Researcher: The target is Immunity protein 53 from Pontibacter, or possibly one domain of it. The site is a set of strands with their neighbouring loops, and the binder is a nanobody.

Target: MVFEFYLGGYGRDNNFNIILRDKNLYISTYHSIPLPEHFKLIQTDCDNDWLYLISYLKSCRWNKRYDSEILDGTQWELKVKGNGININSYGSNSYPQEFDEFLGILNRLIKSTGYSIVK

Starting nanobody: EVQLLESGGGLVQPGGSLRLSCAASGFTDDSYEESWVRQAPGKGPEWVSGIFVRTGNIYYADSVKGRFTISRDNSKNTLYLQMNSLRAEDTAVYYCAKRRLLPPDGKSSYRGQGTLVTVSS

The predicted pose of the binder on its target:
Amino acid sequence: MVFEFYLGGYGRDNNFNIILRDKNLYISTYHSIPLPEHFKLIQTDCDNDWLYLISYLKSCRWNKRYDSEILDGTQWELKVKGNGININSYGSNSYPQEFDEFLGILNRLIKSTGYSIVK
Amino acid sequence: EVQLLESGGGLVQPGGSLRLSCAASGFTDDSYEESWVRQAPGKGPEWVSGIFVRTGNIYYADSVKGRFTISRDNSKNTLYLQMNSLRAEDTAVYYCAKRRLLPPDGKSSYRGQGTLVTVSS
């Protein structure tokens, strides 16, 4: 299964990158480019918040691209493949209607890291 | 094989202009941020300008706003930096950099070898 998420941009306190490797989520933050930083790790095996997130994404139907005329601010990308999910979407200050609930579920999953991802 | 090749540096008088180019090869998608970073003698690296390739969004450091213009030719996979009204403090080695937004293989950033810009009266 593929799960890859980016949310960041210039003028933000943090940029976030989340990748799935061997049933583990690696969560990292960036202050500015091009610096990779620490990874924090969450095991997804038998994790109820992970299972809930995947179940939620199965019902999502996202366009490839979400554009806005608003300059600066948030850039995001989400790629999820497997378990009946096929999402490959990105945007600039524009989001699918399910995005806020997606972030809410994701933030519960990563709560132990101390990170909170906001638009 | 991934490569970034900068060109267009040189010696210029204050108030002059230069255009830097960065030819990219070996990249197979557009999920990148591309940027110009400069390093003056005896100083740390300074981010100058960036572009998100997929969205086309462009950003500048305050020190270069209004004088520098970043652009991209998608058909040539080439990044440009037009530098106008150059000042002595713009003297640096200029690097193009490319950072993968979704790094599935662990390597997320690439940098060329740089091109020297000298602004001297």

Modeller: Every structure and binding effect here is computed rather than measured. Numbering is sequential along each chain and follows no antibody scheme.

Researcher: Tell me if glutamate in place of Leu102, in the nanobody's CDR3, compromises binding.

Modeller: Yes, predicted binding is compromised. Leucine lies against the target's Glu4, Phe5, Tyr6 and Glu77, whereas the variant cannot be placed reliably. A negative charge beside those glutamates is probably repelled.

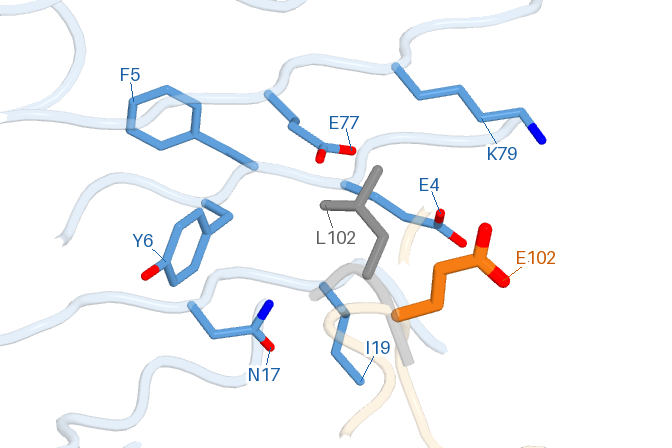
Glutamate (orange) in place of Leu102 (gray), laid onto the earlier pose, with target residues (blue) including Glu4, Phe5, Tyr6 and Glu77. These views use one predicted model apiece and draw its polar contacts as dashes; the description keeps to bonds found in a majority of the models.

Researcher: Is leucine in place of both Arg54 and Tyr59, in CDR2, predicted to improve on the running best?

Modeller: No, it is a step backward. Arg54 forms a salt bridge with target Glu77 and rests on Tyr90; Tyr59 touches target Tyr10 and Asp72 and hydrogen-bonds to Gln75. Leucine can supply neither polar bond, but the variant's placement is uncertain and the mutations' effects cannot be separated.

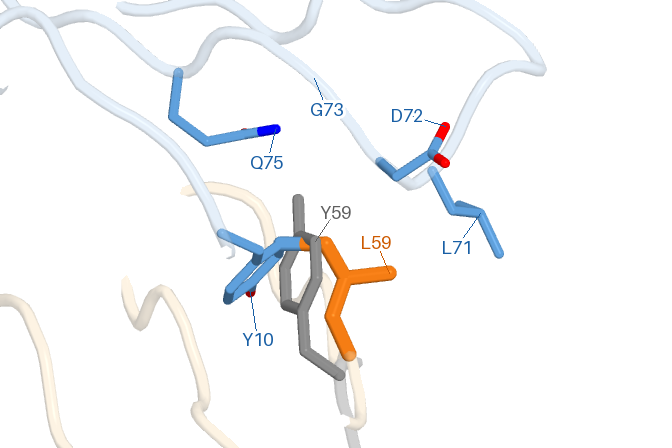
Leucine in place of Tyr59, with target Tyr10, Asp72 and Gln75.

Researcher: What would you expect from arginine in place of Glu33 in CDR1, plus proline in place of Asp105 in CDR3?

Modeller: Probably weaker binding. Glu33 packs against and hydrogen-bonds to target Tyr10, while Asp105 only grazes target Arg21. No dependable complex emerges; the charge reversal, proline's rigidity or both could be responsible.

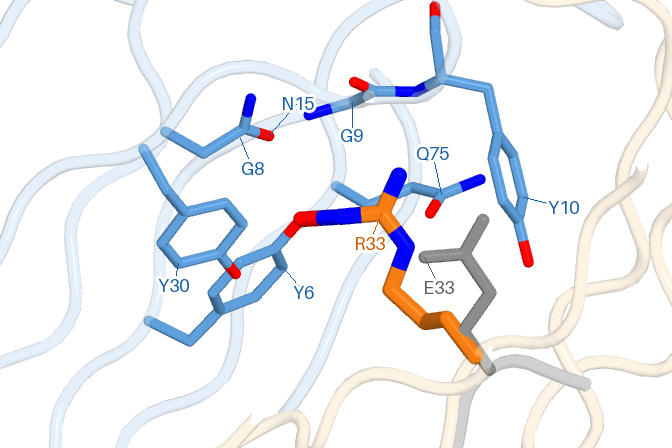
Arginine in place of Glu33, with target Tyr6, Tyr10 and Tyr30.

Researcher: What happens to binding with tyrosine in place of Arg54?

Modeller: It likely goes down, and the new contacts are unclear. A ring might still lie against target Tyr90, but it offers Glu77 no positive charge.

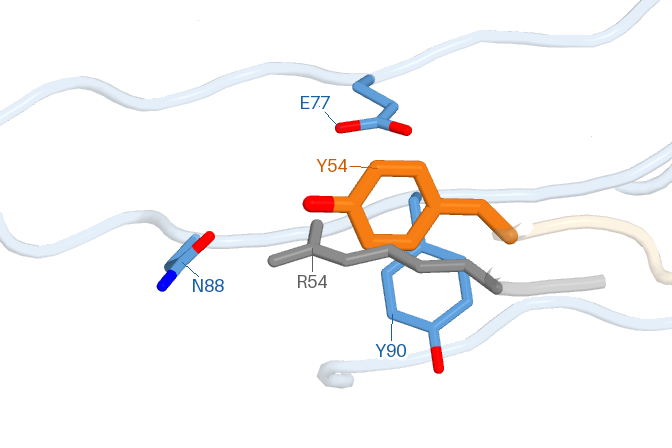
Tyrosine in place of Arg54, laid onto the earlier pose, with target Glu77, Asn88 and Tyr90.

Researcher: So if I introduce phenylalanine in place of Arg54, does binding go down?

Modeller: Yes, it is predicted to drop, again without a trustworthy pose. Both rings falling short suggests that packing cannot replace the salt bridge to target Glu77.

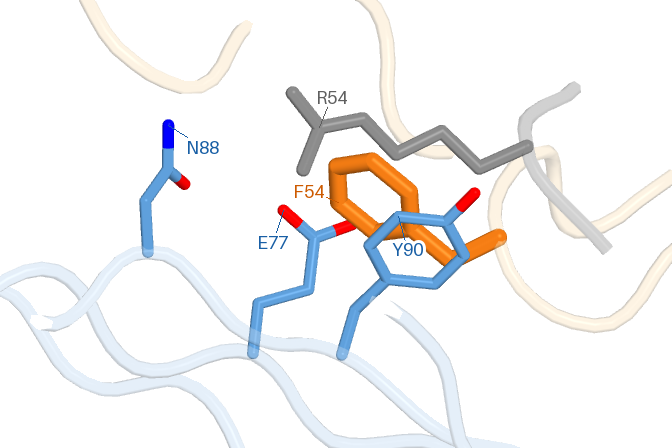
Phenylalanine in place of Arg54, laid onto the earlier pose, with target Glu77, Asn88 and Tyr90.

Researcher: Tell me if tyrosine in place of Leu101, in CDR3, compromises binding.

Modeller: It does in the prediction. Leucine nestles against target Tyr6 and Glu77 while its backbone hydrogen-bonds to Asn17. The variant finds no convincing fit, perhaps because the ring is too bulky.

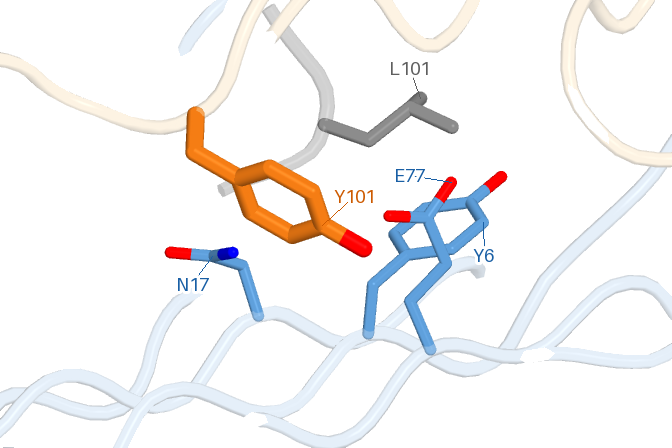
Tyrosine in place of Leu101, laid onto the earlier pose, with target Tyr6, Asn17 and Glu77.

Researcher: Is tyrosine in place of Ser31, in CDR1, a predicted improvement?

Modeller: No, it ranks lower. Serine hydrogen-bonds to target Glu77. Tyrosine's contacts are uncertain, but its hydroxyl probably extends too far to keep that bond.

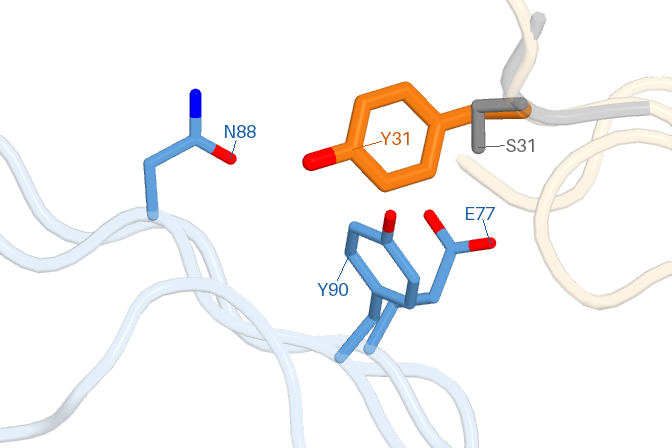
Tyrosine in place of Ser31, laid onto the earlier pose, with target Glu77, Asn88 and Tyr90.

Researcher: What would you expect valine in place of Ser109, in CDR3, to do to binding?

Modeller: Probably strengthen it, so this becomes the running best. Serine brushes target Pro34 and valine brushes Glu37, which explains little. However, the nanobody's Arg99 gains a salt bridge to target Glu37, so the benefit may be indirect.

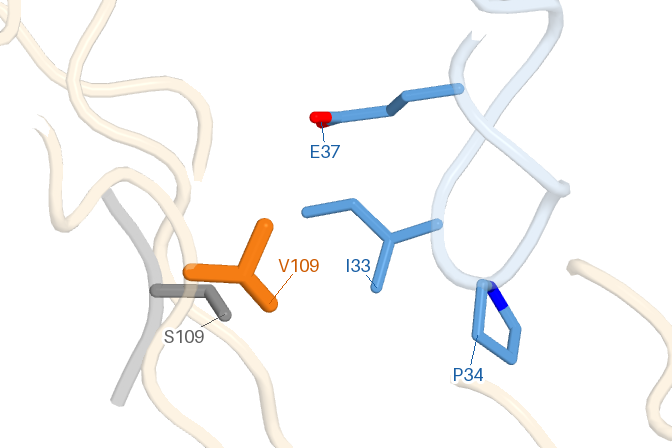
Valine in place of Ser109, with target Ile33, Pro34 and Glu37.

Researcher: What happens with methionine in place of Phe52, in CDR2, and asparagine in place of Asp105?

Modeller: Binding likely falls sharply, with no reliable arrangement for the complex. Phe52 sits against target Tyr6, Gly9 and Gln75, while Asp105 hardly reaches target Arg21. Losing the flat ring is a plausible cause, though this step does not isolate it.

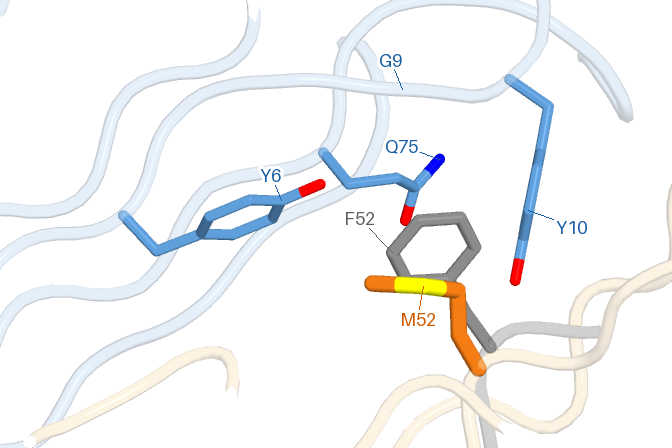
Methionine in place of Phe52, with target Tyr6, Gly9, Tyr10 and Gln75.

Researcher: So if I introduce glycine in place of Pro103, in CDR3, does binding go down?

Modeller: No, predicted binding goes up, and glycine joins Val109 in the running best. Proline presses on target Asn17 and Ile19; glycine only skims them and Glu4. Meanwhile, the nanobody's Arg54 gains packing against target Glu77. A more flexible backbone may let the interface settle better.

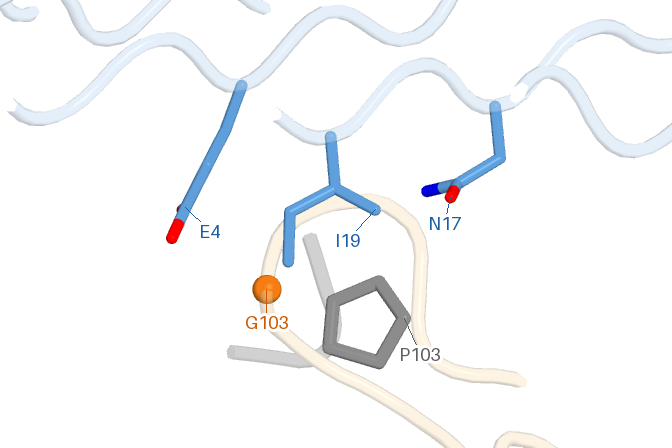
Glycine in place of Pro103, with target Glu4, Asn17 and Ile19.

Researcher: Tell me if lysine in place of Ser31 compromises binding.

Modeller: Yes, severely, according to the prediction. A positive charge might seem suited to serine's partner, target Glu77, yet no credible pose results. There may be room only for a short side chain.

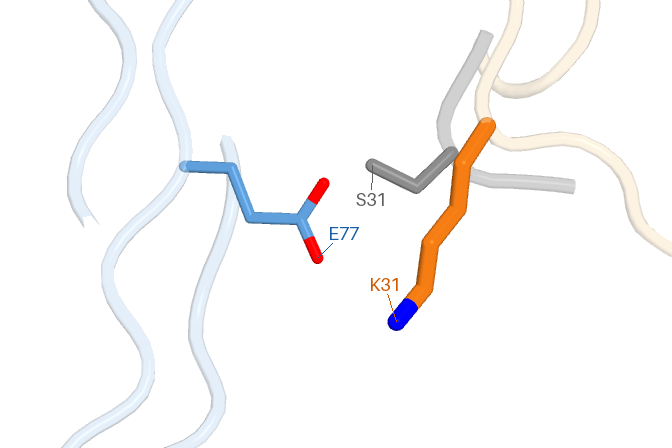
Lysine in place of Ser31, with target Glu77.

Researcher: Is asparagine in place of Arg54, with isoleucine in place of Leu101, predicted to beat the running best?

Modeller: No, it falls behind. Asparagine keeps contact with target Tyr90 and hydrogen-bonds to Gln75, Glu77 and, through its backbone, Arg65, but the salt bridge is gone. Isoleucine retains leucine's contacts. The nanobody's Asn57 and Ser108 also lose hydrogen bonds to the target's Leu71 backbone and Glu37, respectively. The missing charge fits the other results at position 54, although either mutation could contribute.

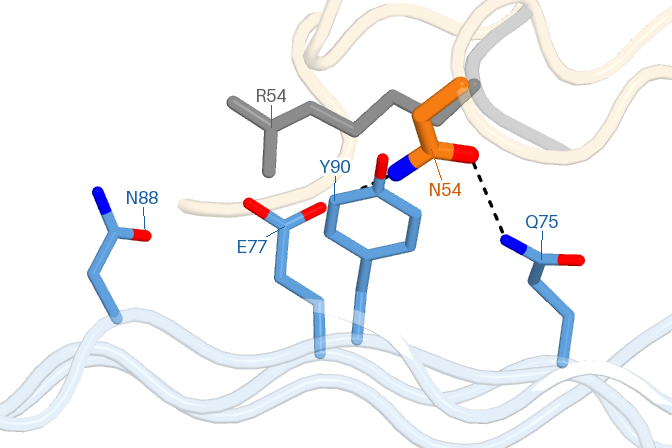
Asparagine in place of Arg54, with target Gln75, Glu77 and Tyr90.

Researcher: What would you expect asparagine in place of Ser31 to do to binding?

Modeller: Probably weaken it greatly. The variant cannot be positioned with confidence. Even this modestly larger polar group seems unable to stand in for serine beside target Glu77.

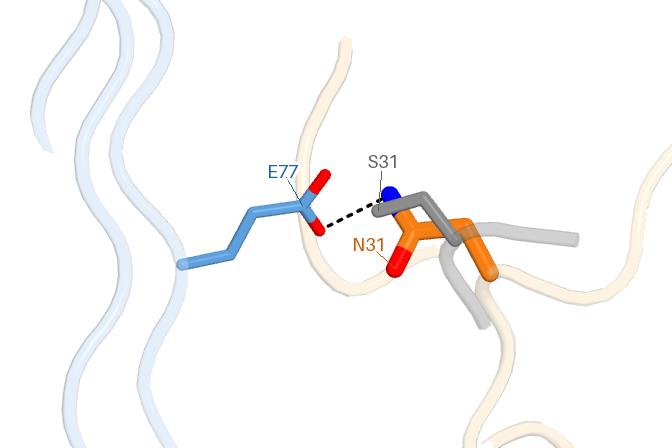
Asparagine in place of Ser31, with target Glu77.

Researcher: What happens with isoleucine in place of Arg99, in CDR3?

Modeller: Binding likely drops steeply. Isoleucine still leans on target Tyr30 but cannot pair with Glu37. The nanobody's Lys107 picks up contacts with both, while its Asn57 and Ser108 again lose their hydrogen bonds to target Leu71 and Glu37. A salt bridge from elsewhere in the loop apparently does not compensate.

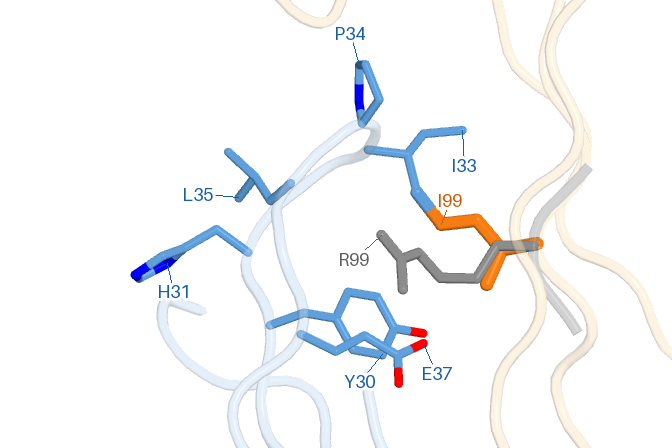
Isoleucine in place of Arg99, with target Tyr30, Pro34 and Glu37.

Researcher: So if I introduce tyrosine in place of Phe52, and aspartate in place of Pro104 in CDR3, does binding go down?

Modeller: No, it is expected to rise, and both enter the running best. Tyrosine stays against target Gln75 and trades packing on Tyr6 and Gly9 for a hydrogen bond to Tyr10's backbone. Aspartate keeps proline's contact with target Ile19 and adds a salt bridge to Arg21. Framework Trp47 gains contact with target Pro34, while the nanobody's Arg54 loses packing on target Glu77 and its Tyr59 lets go of target Asp72 and Gly73. The new polar bonds may outweigh those losses, but neither mutation can be credited alone.

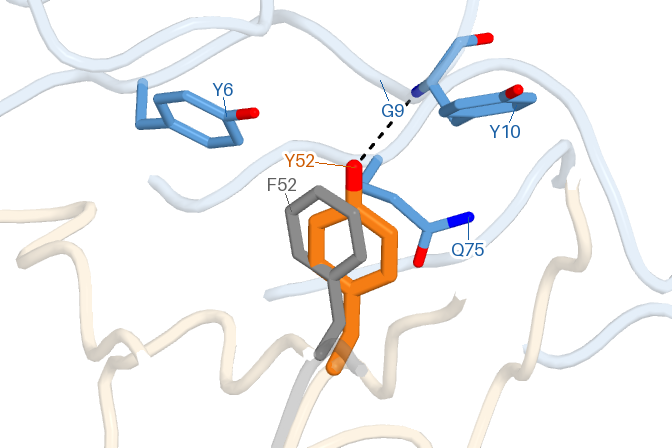
Tyrosine in place of Phe52, with target Tyr6, Gly9, Tyr10 and Gln75.

Researcher: Tell me if leucine in place of Asn57, in CDR2, with asparagine in place of Gly103, compromises binding.

Modeller: Yes, modelled binding is far weaker. Leucine keeps contact with target Leu71 but loses Gln75 and the hydrogen bonds to Ser92 and Ile70's backbone. Asn103 rests on target Ile19, which glycine scarcely touches. The nanobody's Tyr52 shifts from target Tyr10 to Tyr6, and its Glu33 gains a hydrogen bond to target Tyr30, but its Asp104 loses the salt bridge and Trp47 leaves target Pro34. Either mutation could drive this rearrangement.

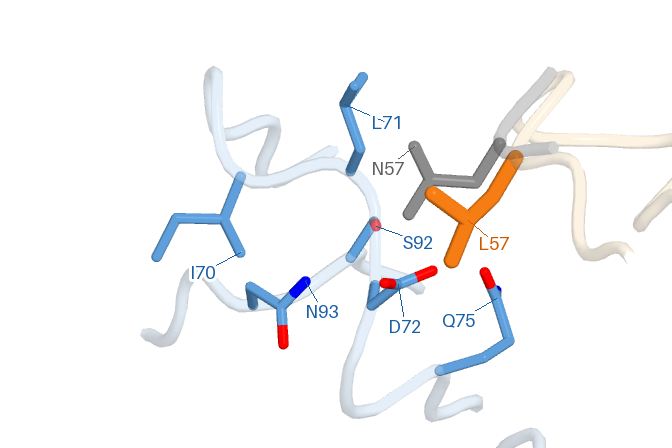
Leucine in place of Asn57, with target Ile70, Leu71, Gln75 and Ser92.

Researcher: Which design is best overall?

Modeller: The one with tyrosine in place of Phe52, glycine in place of Pro103, aspartate in place of Pro104 and valine in place of Ser109. It is predicted to bind far better than the start, with moderate confidence in the interface.

Its sequence: EVQLLESGGGLVQPGGSLRLSCAASGFTDDSYEESWVRQAPGKGPEWVSGIYVRTGNIYYADSVKGRFTISRDNSKNTLYLQMNSLRAEDTAVYYCAKRRLLGDDGKSVYRGQGTLVTVSS

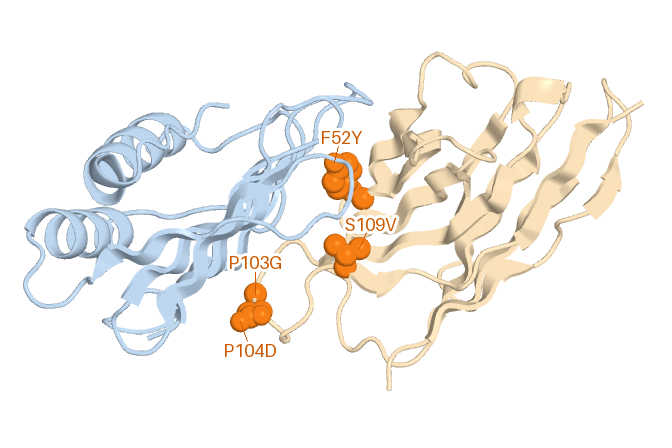
The whole final complex, target pale blue and nanobody pale orange, with side chains that differ from the start as orange spheres.

Researcher: What does this target want from a binder?

Modeller: The predictions favor surrounding target Glu77 with a small hydroxyl at nanobody position 31, arginine at 54 and aliphatic side chains at 101 and 102. In CDR2, they favor a ring at 52, with Thr55 and Asn57 hydrogen-bonding around target Gln75 and Ser92, and Tyr59 against target Tyr10. In CDR3, they favor arginine at 99 against target Tyr30, glycine at 103 and valine at 109. Aspartate at 104, facing target Arg21, is supported only together with Tyr52. Framework Pro45 and Trp47 cover target Ile33.

The predictions argue against enlarging Ser31, removing the charge at 54 or 99, putting a bulky ring at 101, or placing an acid at 102.